# Reshaping a minibinder against a GNAT acetyltransferase domain

Our target was an acetyltransferase (GNAT) domain from Gammaproteobacteria: MELRGSRIKLSPFDSSDRQLFIEISMCPIMMEHVYEPLTYQEAVAAFELKSQSWQFESDHWLSFGIEDISSGEKLGSIGLKVINHKARIAEVGYMIKQSAQGRGIAGEALTLIKQFGYRKYKPPFCSSSEVSYLKFPHSFTAQAPILTAGPA

Our starting design was a 91-residue minibinder: MDIQRTIPLLMRDIKEIIRRSPDNADVEIAIDGVGYRVRIRKASQDGDRVTYVAKARPVSAPEDDIDNTLGFQFTKTGGRILPRLVLLLNQ

The two are predicted to dock like this:
Amino acid sequence: MELRGSRIKLSPFDSSDRQLFIEISMCPIMMEHVYEPLTYQEAVAAFELKSQSWQFESDHWLSFGIEDISSGEKLGSIGLKVINHKARIAEVGYMIKQSAQGRGIAGEALTLIKQFGYRKYKPPFCSSSEVSYLKFPHSFTAQAPILTAGPA
Amino acid sequence: MDIQRTIPLLMRDIKEIIRRSPDNADVEIAIDGVGYRVRIRKASQDGDRVTYVAKARPVSAPEDDIDNTLGFQFTKTGGRILPRLVLLLNQ
């Protein structure tokens, strides 16, 4: 189960992703706006959980290593976890190592994980009318207050 | 779209709207000069825990452009609001 883009590919976590995952998870700079950095033991345990077999019914993370196609360099990870099976909502999380940031890697990985998530939750057999796919609403034209958020 | 910068800024601004506004909102948010159409909906409430779902799309993008649409879930408990980046697979 490999997802290929133009510059990167996503592969399910395996032993080749272990070292980078642990390094990022323990790094105070990388975790500054997320939560406290993991201890080594916590990072190892988290990697093992994220490397488990996954199915749509699972309540744990499905994680992919991000790899540069041309060089084979490991760039980070991206994954998803179903947080509401009834509403079919999946959380997405990613970590890109510092030297790979600013190159659009996270955006490309997010596109691939979106395509994966929509494909897996849109049954390829479309076995039932019970599967309700909501399209993005056409009616975002409501008059709404404009809120400026960036620096002044 | 630089999502590593845009996503945290959208989360910040949507969180502030949720903090001050009623249940639902349709707004436009500018991030680095780019306008985003944002729809915020209260999805559930369980006691003092309230869950919101939001979609954000650049105003320049077509309404059905899944690739450029960002989904979020916000869980508010008391004064604390926890944002998550999500895929809204059944919506």

Let's look at the site. In the starting model, the binder's fifth strand ran alongside a target strand, with binder Leu85, Leu87 and the following loop's Leu89 making backbone hydrogen bonds to target Val92, Ala90 and Arg88. Ile3, in the binder's first helix, sat against target Tyr94, Ala106, Gly107 and Leu110. A binder loop carrying Ile66, Asp67 and Thr69 met Lys114 and Tyr118 on a target helix, and binder Lys55 leaned on Phe136 in a target loop.

All the structures and effects here came from computation, not from experiment. Each candidate was built from, and compared with, the best design up to that point, which we'll call the parent.

## Asp26→Thr + Glu28→Gln + Ile31→Tyr + Val38→Ala

For these replacements, the computed result was much weaker binding. All lay in the binder's first two strands, and none held a steady target contact before or after. Yet the binder shifted, and its Ile3 lost target Tyr94 and Leu110. Altered packing within the binder may have been responsible, but direct contacts gave no explanation. The starting design stayed on as parent.

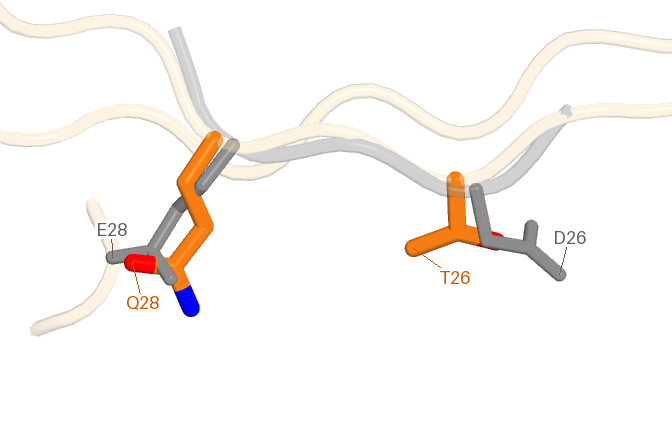
Glu28→Gln and Asp26→Thr, with the old binder laid onto the new pose, old side chains gray and new ones orange; target residues, blue elsewhere, are too distant to appear. In every panel, a dashed line is a polar contact in that particular model; the discussion ignores those that don't recur across predictions.

## Ile66→Leu + Leu88→Phe

The predicted binding outlook for this pair was positive. Binder Leu66 kept the backbone hydrogen bond to target Lys114 and the contact with Tyr118, while binder Phe88 lay against target Ile89, as leucine had. The pose adjusted, bringing binder Leu87 onto target Tyr118. The new hydrophobic shapes perhaps seated the strand better, though we can't credit either alone. Both were carried forward.

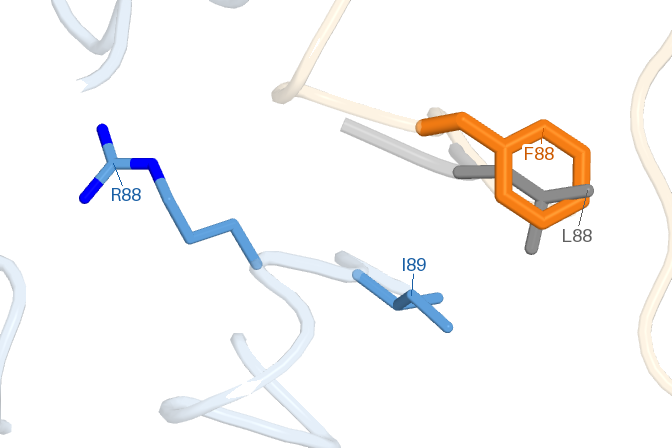
Leu88→Phe beside target Arg88 and Ile89.

## Leu9→Lys + Arg12→Met + Asp67→Asn + Val86→Ile

This set made predicted binding far weaker. Binder positions 9 and 12 had no steady target contact, and Asn67 preserved the backbone bond to target Lys114. On the pairing strand, Ile86 kept target Ile89 but lost Ala90. As the binder moved, its Leu89 gained target Phe56 and Ala90, while its Ile3 left Tyr94, Ala106 and Leu110. That looked like a poor trade, and the parent stood.

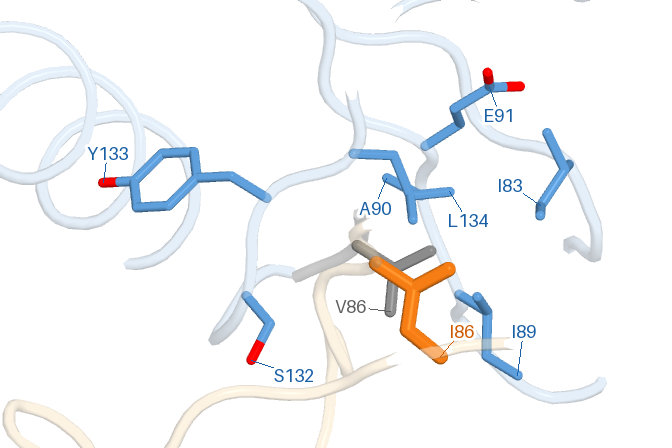
Val86→Ile among target residues including Ile83, Ile89, Ala90 and Glu91.

## Ile3→Glu + Gln4→Glu + Ile7→Gln + Leu85→Glu

One would expect this candidate to bind far more weakly than the parent. It could not be placed reliably, so we have only the old contacts. Binder Ile3, Gln4 and, marginally, Ile7 had met the patch around target Tyr94, and binder Leu85 had covered target Val92. Burying carboxylates on such nonpolar surfaces is costly, a plausible reason for the result. Nothing was kept.

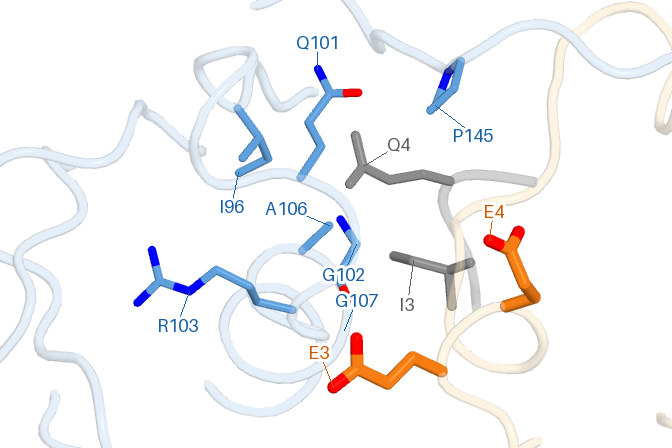
Ile3→Glu and Gln4→Glu laid onto the parent's pose, near target Ile96, Gln101, Ala106 and Gly107.

## Gln4→Asn + Leu9→Val + Leu85→Phe + Phe88→His

The calculation gave much weaker binding here, and the candidate was dropped. No trustworthy arrangement emerged. In the parent, Gln4 had contacted target Tyr94 and Ala106, Leu85 target Val92, and Phe88 target Ile89. A ring at position 85 may have crowded the paired strands, or the more polar histidine may have suited Ile89 poorly.

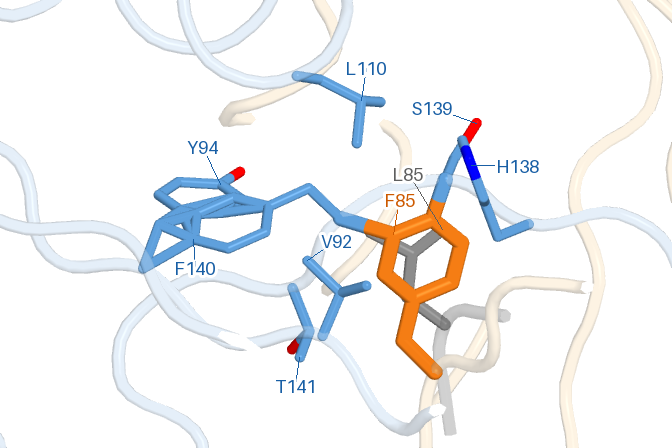
Leu85→Phe with target Val92, Tyr94, Leu110 and Phe140.

## Ile3→Thr + Asn68→Tyr + Thr69→Val + Leu89→Ile

The modelled outlook for binding was strongly negative. Smaller and more polar than isoleucine, binder Thr3 retained only target Gly107. In the binder's loop, Tyr68 lost a faint contact with target Lys114, and positions 66 and 69 lost their backbone bonds to it. Binder Ile89 stayed paired with target Arg88 but exchanged Gly117 and Tyr118 for Ala90 and Tyr121. Several anchors apparently loosened together, and the parent remained.

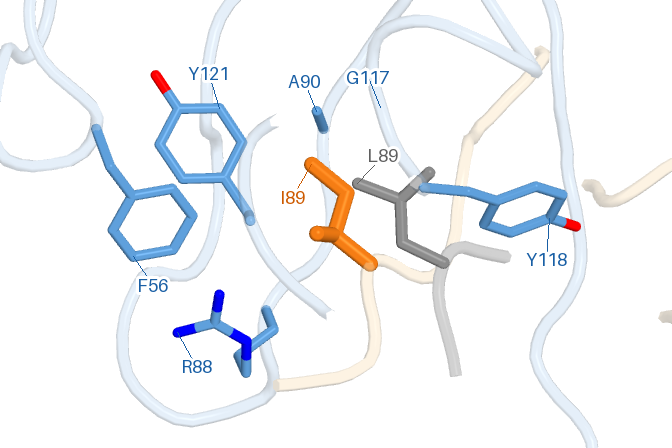
Leu89→Ile amid target Phe56, Arg88, Ala90, Gly117, Tyr118 and Tyr121.

## Gln4→Lys + Asn68→Gln

These replacements weakened predicted binding and were set aside. Binder Lys4 formed a hydrogen bond to target Gln101 but gave up glutamine's packing against Tyr94 and Ala106. Binder position 68 only grazed target Lys114 either way. A polar bond competes with water, so it probably did not repay the lost packing.

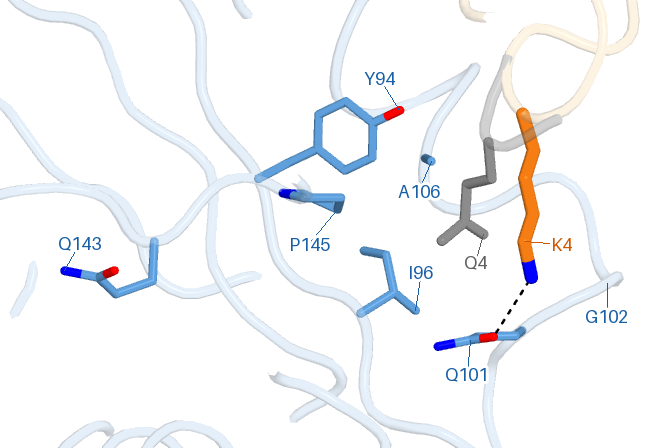
Gln4→Lys near target Tyr94, Ile96, Gln101 and Ala106.

## Leu9→Ala + Asn90→Gln

We would expect this variant to hold the target less tightly than the parent. Binder position 9 again lacked a steady contact. In the binder's tail, Asn90 had hydrogen-bonded to target Arg88 and the backbone of Ala87, whereas Gln90 merely rested against Arg88. The extra methylene may have carried the amide past its partners. Neither replacement was retained.

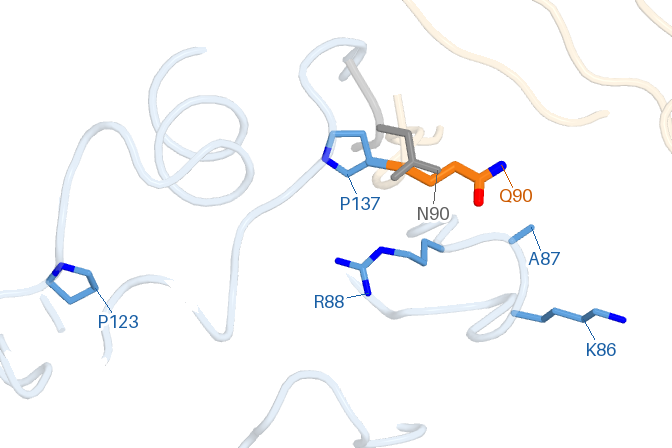
Asn90→Gln near target Lys86, Ala87 and Arg88.

## Leu9→Val + Arg12→Val + Leu66→Trp + Thr69→Trp

Computed binding for this candidate was far weaker. The helix valines found no steady partner. Binder Trp66 left target Lys114 and Tyr118 for Tyr133, and Trp69 only brushed Lys114, where threonine had made a backbone bond. Binder Leu87 and Leu89 also lost target Tyr118, and Ile3 lost Tyr94. The bulky indoles probably displaced the loop. The parent was unchanged.

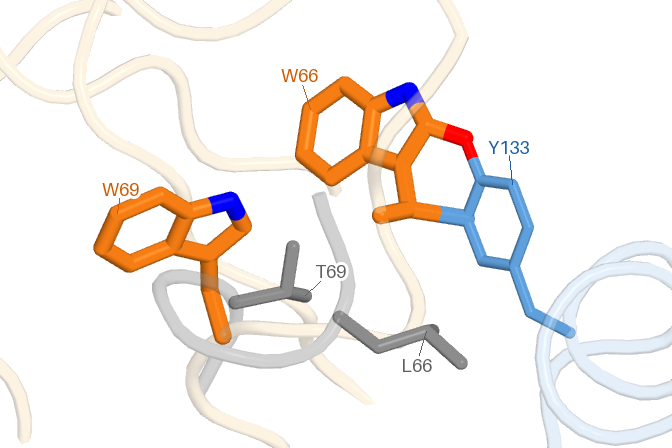
Leu66→Trp and Thr69→Trp with target Tyr133, the old binder laid onto the new pose.

## Arg39→Gln + Ala54→Val + Asp67→Leu + Gly71→Glu

Here the predicted binding outlook was favorable. Binder Leu67 kept the backbone bond to target Lys114 and added packing against Lys114 and Gln115, whose side chains offer nonpolar stems beneath their polar tips. Binder Glu71, on the fourth strand, reached a hydrogen bond with target Tyr118, where glycine had made no steady contact.

The binder's second and third strands engaged too. Gln39 and Arg41 met target Phe136 and Phe140, while Lys55 and, lightly, Val54 met Phe136. These gains seemingly outweighed binder Asn90's loss of target Ala87 and Arg88. All four replacements entered the parent, with their separate contributions unresolved.

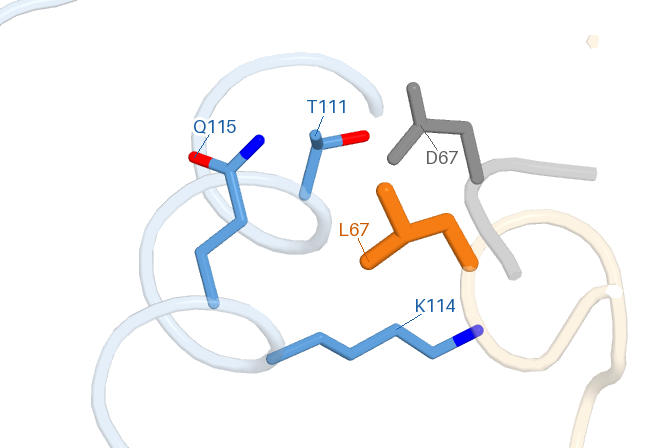
Asp67→Leu beside target Thr111, Lys114 and Gln115.

## Ile29→Leu + Leu67→Gln + Leu85→Arg + Val86→Phe

This combination made modelled binding much weaker and left the binder's placement uncertain. Binder Ile29 had been peripheral, but Leu67 had lain against target Lys114 and Gln115, Leu85 against Val92, and Val86 against Ile89 and Ala90. Adding charge and bulk to the pairing strand was a likely cause, though a polar residue at 67 could also have hurt. The candidate was discarded.

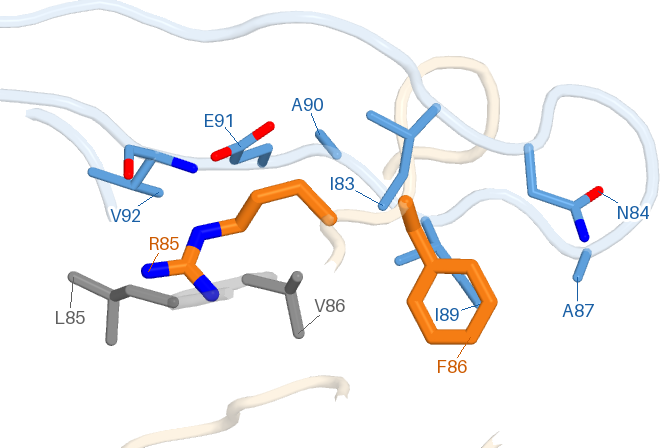
Leu85→Arg and Val86→Phe laid onto the parent's pose, along target Ile89, Ala90, Glu91 and Val92.

## Ile3→Leu + Asp64→Ser + Leu66→Trp + Leu87→Glu

One would expect far looser binding from this variant, which was also dropped. Its position on the target was unresolved. Binder Leu87 had nestled among target Leu80, Val92, Lys114 and Tyr118, a largely hydrophobic setting that presumably disfavored glutamate despite the lysine. Binder Asp64 had no steady contact, but replacing Ile3 and Leu66 altered other anchors, so we can't isolate the cause.

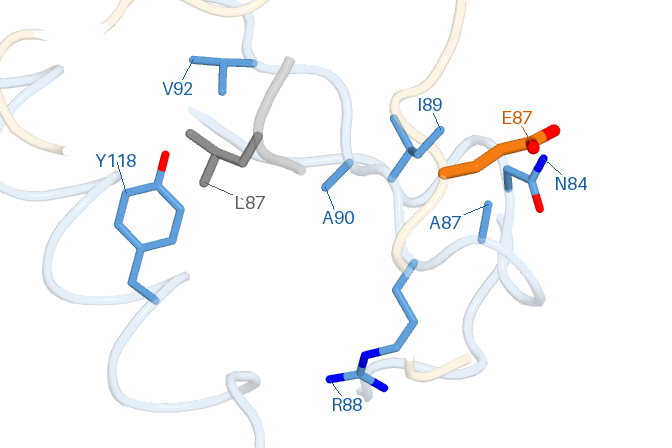
Leu87→Glu laid onto the parent's pose, near target Ala90, Val92 and Tyr118.

## Lys55→Ala + Phe88→Met

The computation returned much weaker binding for this pair. Trimming binder Lys55 removed its contact with target Phe136. Binder Phe88 had covered target Ile89 and Leu134, whereas flexible Met88 only skimmed Ala87, Arg88 and Tyr118. Binder Leu89 also traded target Tyr118 for Ala90. Either replacement could have cost important packing, and neither was kept.

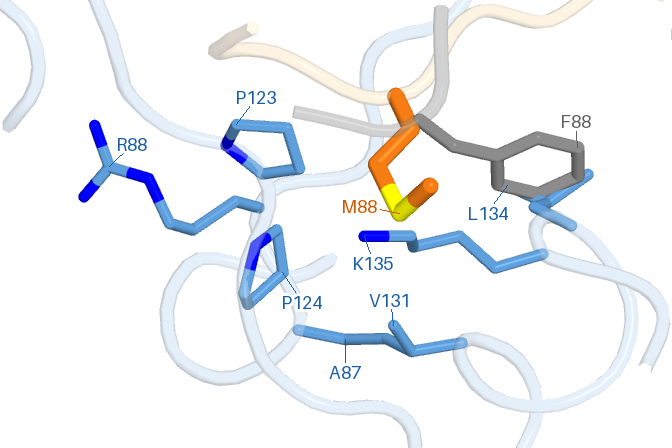
Phe88→Met near target Ala87, Arg88, Pro123 and Leu134.

## Asn24→Arg + Arg41→Ala + Val53→Leu + Asn90→Gly

The computed outlook for binding was positive, and this candidate became the parent. On the binder's first strand, Arg24 gained target Pro137. Binder Ala41 kept target Phe136 but lost Phe140, and Leu53 met Phe136 as valine had. Binder Gly90 exchanged a contact with target Leu134 for a backbone hydrogen bond to Lys122, perhaps helped by glycine's flexibility. Binder Val86 also gained target Glu91. The credit belonged to the set as a whole.

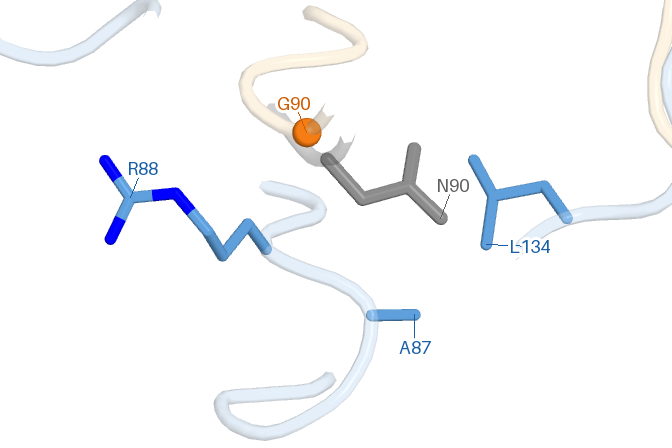
Asn90→Gly with target Ala87, Arg88 and Leu134.

## Leu53→Glu + Arg57→Leu + Leu66→Phe + Leu89→Met

These changes made predicted binding weaker. Binder Glu53 left target Phe136, plausibly because a carboxylate suits an aromatic face poorly. Position 57 had no steady contact either way. Binder Phe66 kept target Lys114 and Tyr118 but lost Lys122, and binder Met89 gained Ala90 and Gly117 while losing Phe56 and part of its hydrogen bonding to Arg88. Binder Gln39 and Leu87 also slipped off target Phe140 and Leu80, respectively. The parent stood.

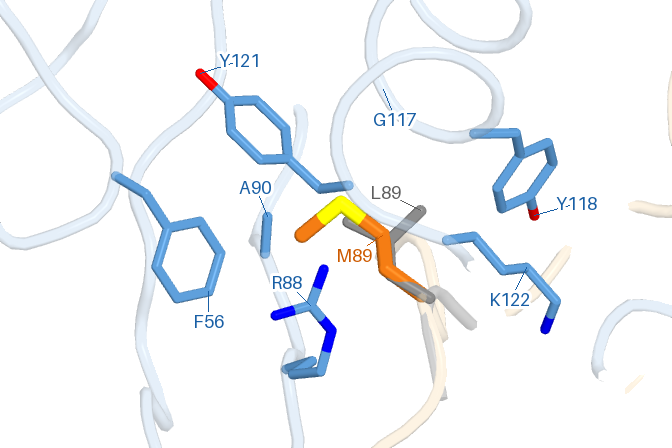
Leu89→Met among target Phe56, Arg88, Ala90, Tyr118 and Tyr121.

## Ala43→Glu + Leu53→Met + Glu71→Asp + Phe88→Ile

We would expect this candidate to bind more weakly than the parent. Binder Glu43 found no steady partner, and Met53 moved from target Phe136 to Ile89. Binder Asp71 lost the hydrogen bond to target Tyr118, probably for lack of reach. Binder Ile88 lost target Ile89 and a backbone bond to Lys122, leaving only glancing contacts. Gains elsewhere, such as binder Leu87 meeting target Ile113, apparently did not compensate, and the set was dropped.

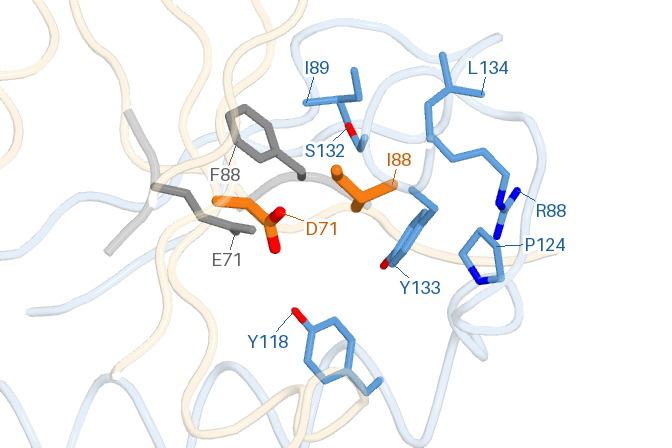
Phe88→Ile and Glu71→Asp with target Arg88, Ile89, Tyr118 and Leu134.

## The resulting design

The best design carried Ile66→Leu + Leu88→Phe, then Arg39→Gln + Ala54→Val + Asp67→Leu + Gly71→Glu, then Asn24→Arg + Arg41→Ala + Val53→Leu + Asn90→Gly. It was predicted to bind far better than the start, with a confidently modelled interface.

Its sequence was: MDIQRTIPLLMRDIKEIIRRSPDRADVEIAIDGVGYRVQIAKASQDGDRVTYLVKARPVSAPEDDLLNTLEFQFTKTGGRILPRLVLFLGQ

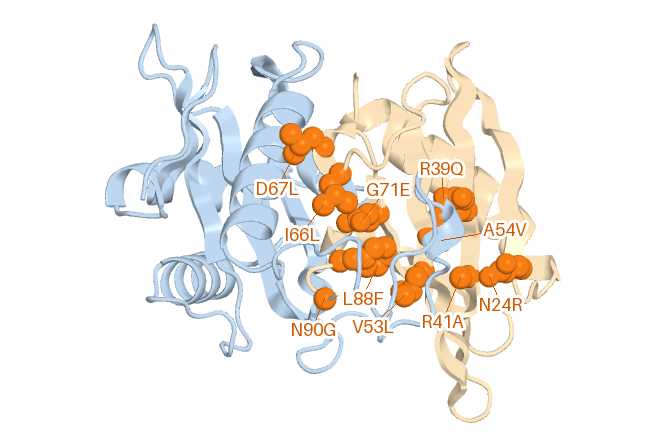
The whole final complex, with the target pale blue, the binder pale orange and side chains that differ from the start as orange spheres.

## What this target wanted from a binder

Because replacements always came in groups, our lessons about single positions are inferences. The predictions favored a binder strand paired with target residues 88 to 92 and lined with hydrophobic side chains: leucine at 85, 87 and 89, compact valine at 86, and phenylalanine at 88, followed by a flexible glycine. They also favored keeping binder Ile3 and Gln4 against the patch around target Ala106.

Along the target helix, they favored a loop offering its backbone to target Lys114, with leucines at binder positions 66 and 67, and a glutamate at 71 long enough to reach target Tyr118. Around target Phe136, Pro137 and Phe140, they favored packing from the binder's sheet, supplied by Ala41, Leu53 and the long side chains of Arg24, Gln39 and Lys55.

The predictions went against designs with charge at binder positions 3, 4, 53, 85 or 87, aromatic bulk at 66, 69, 85 or 86, or shortened side chains at 55 or 71.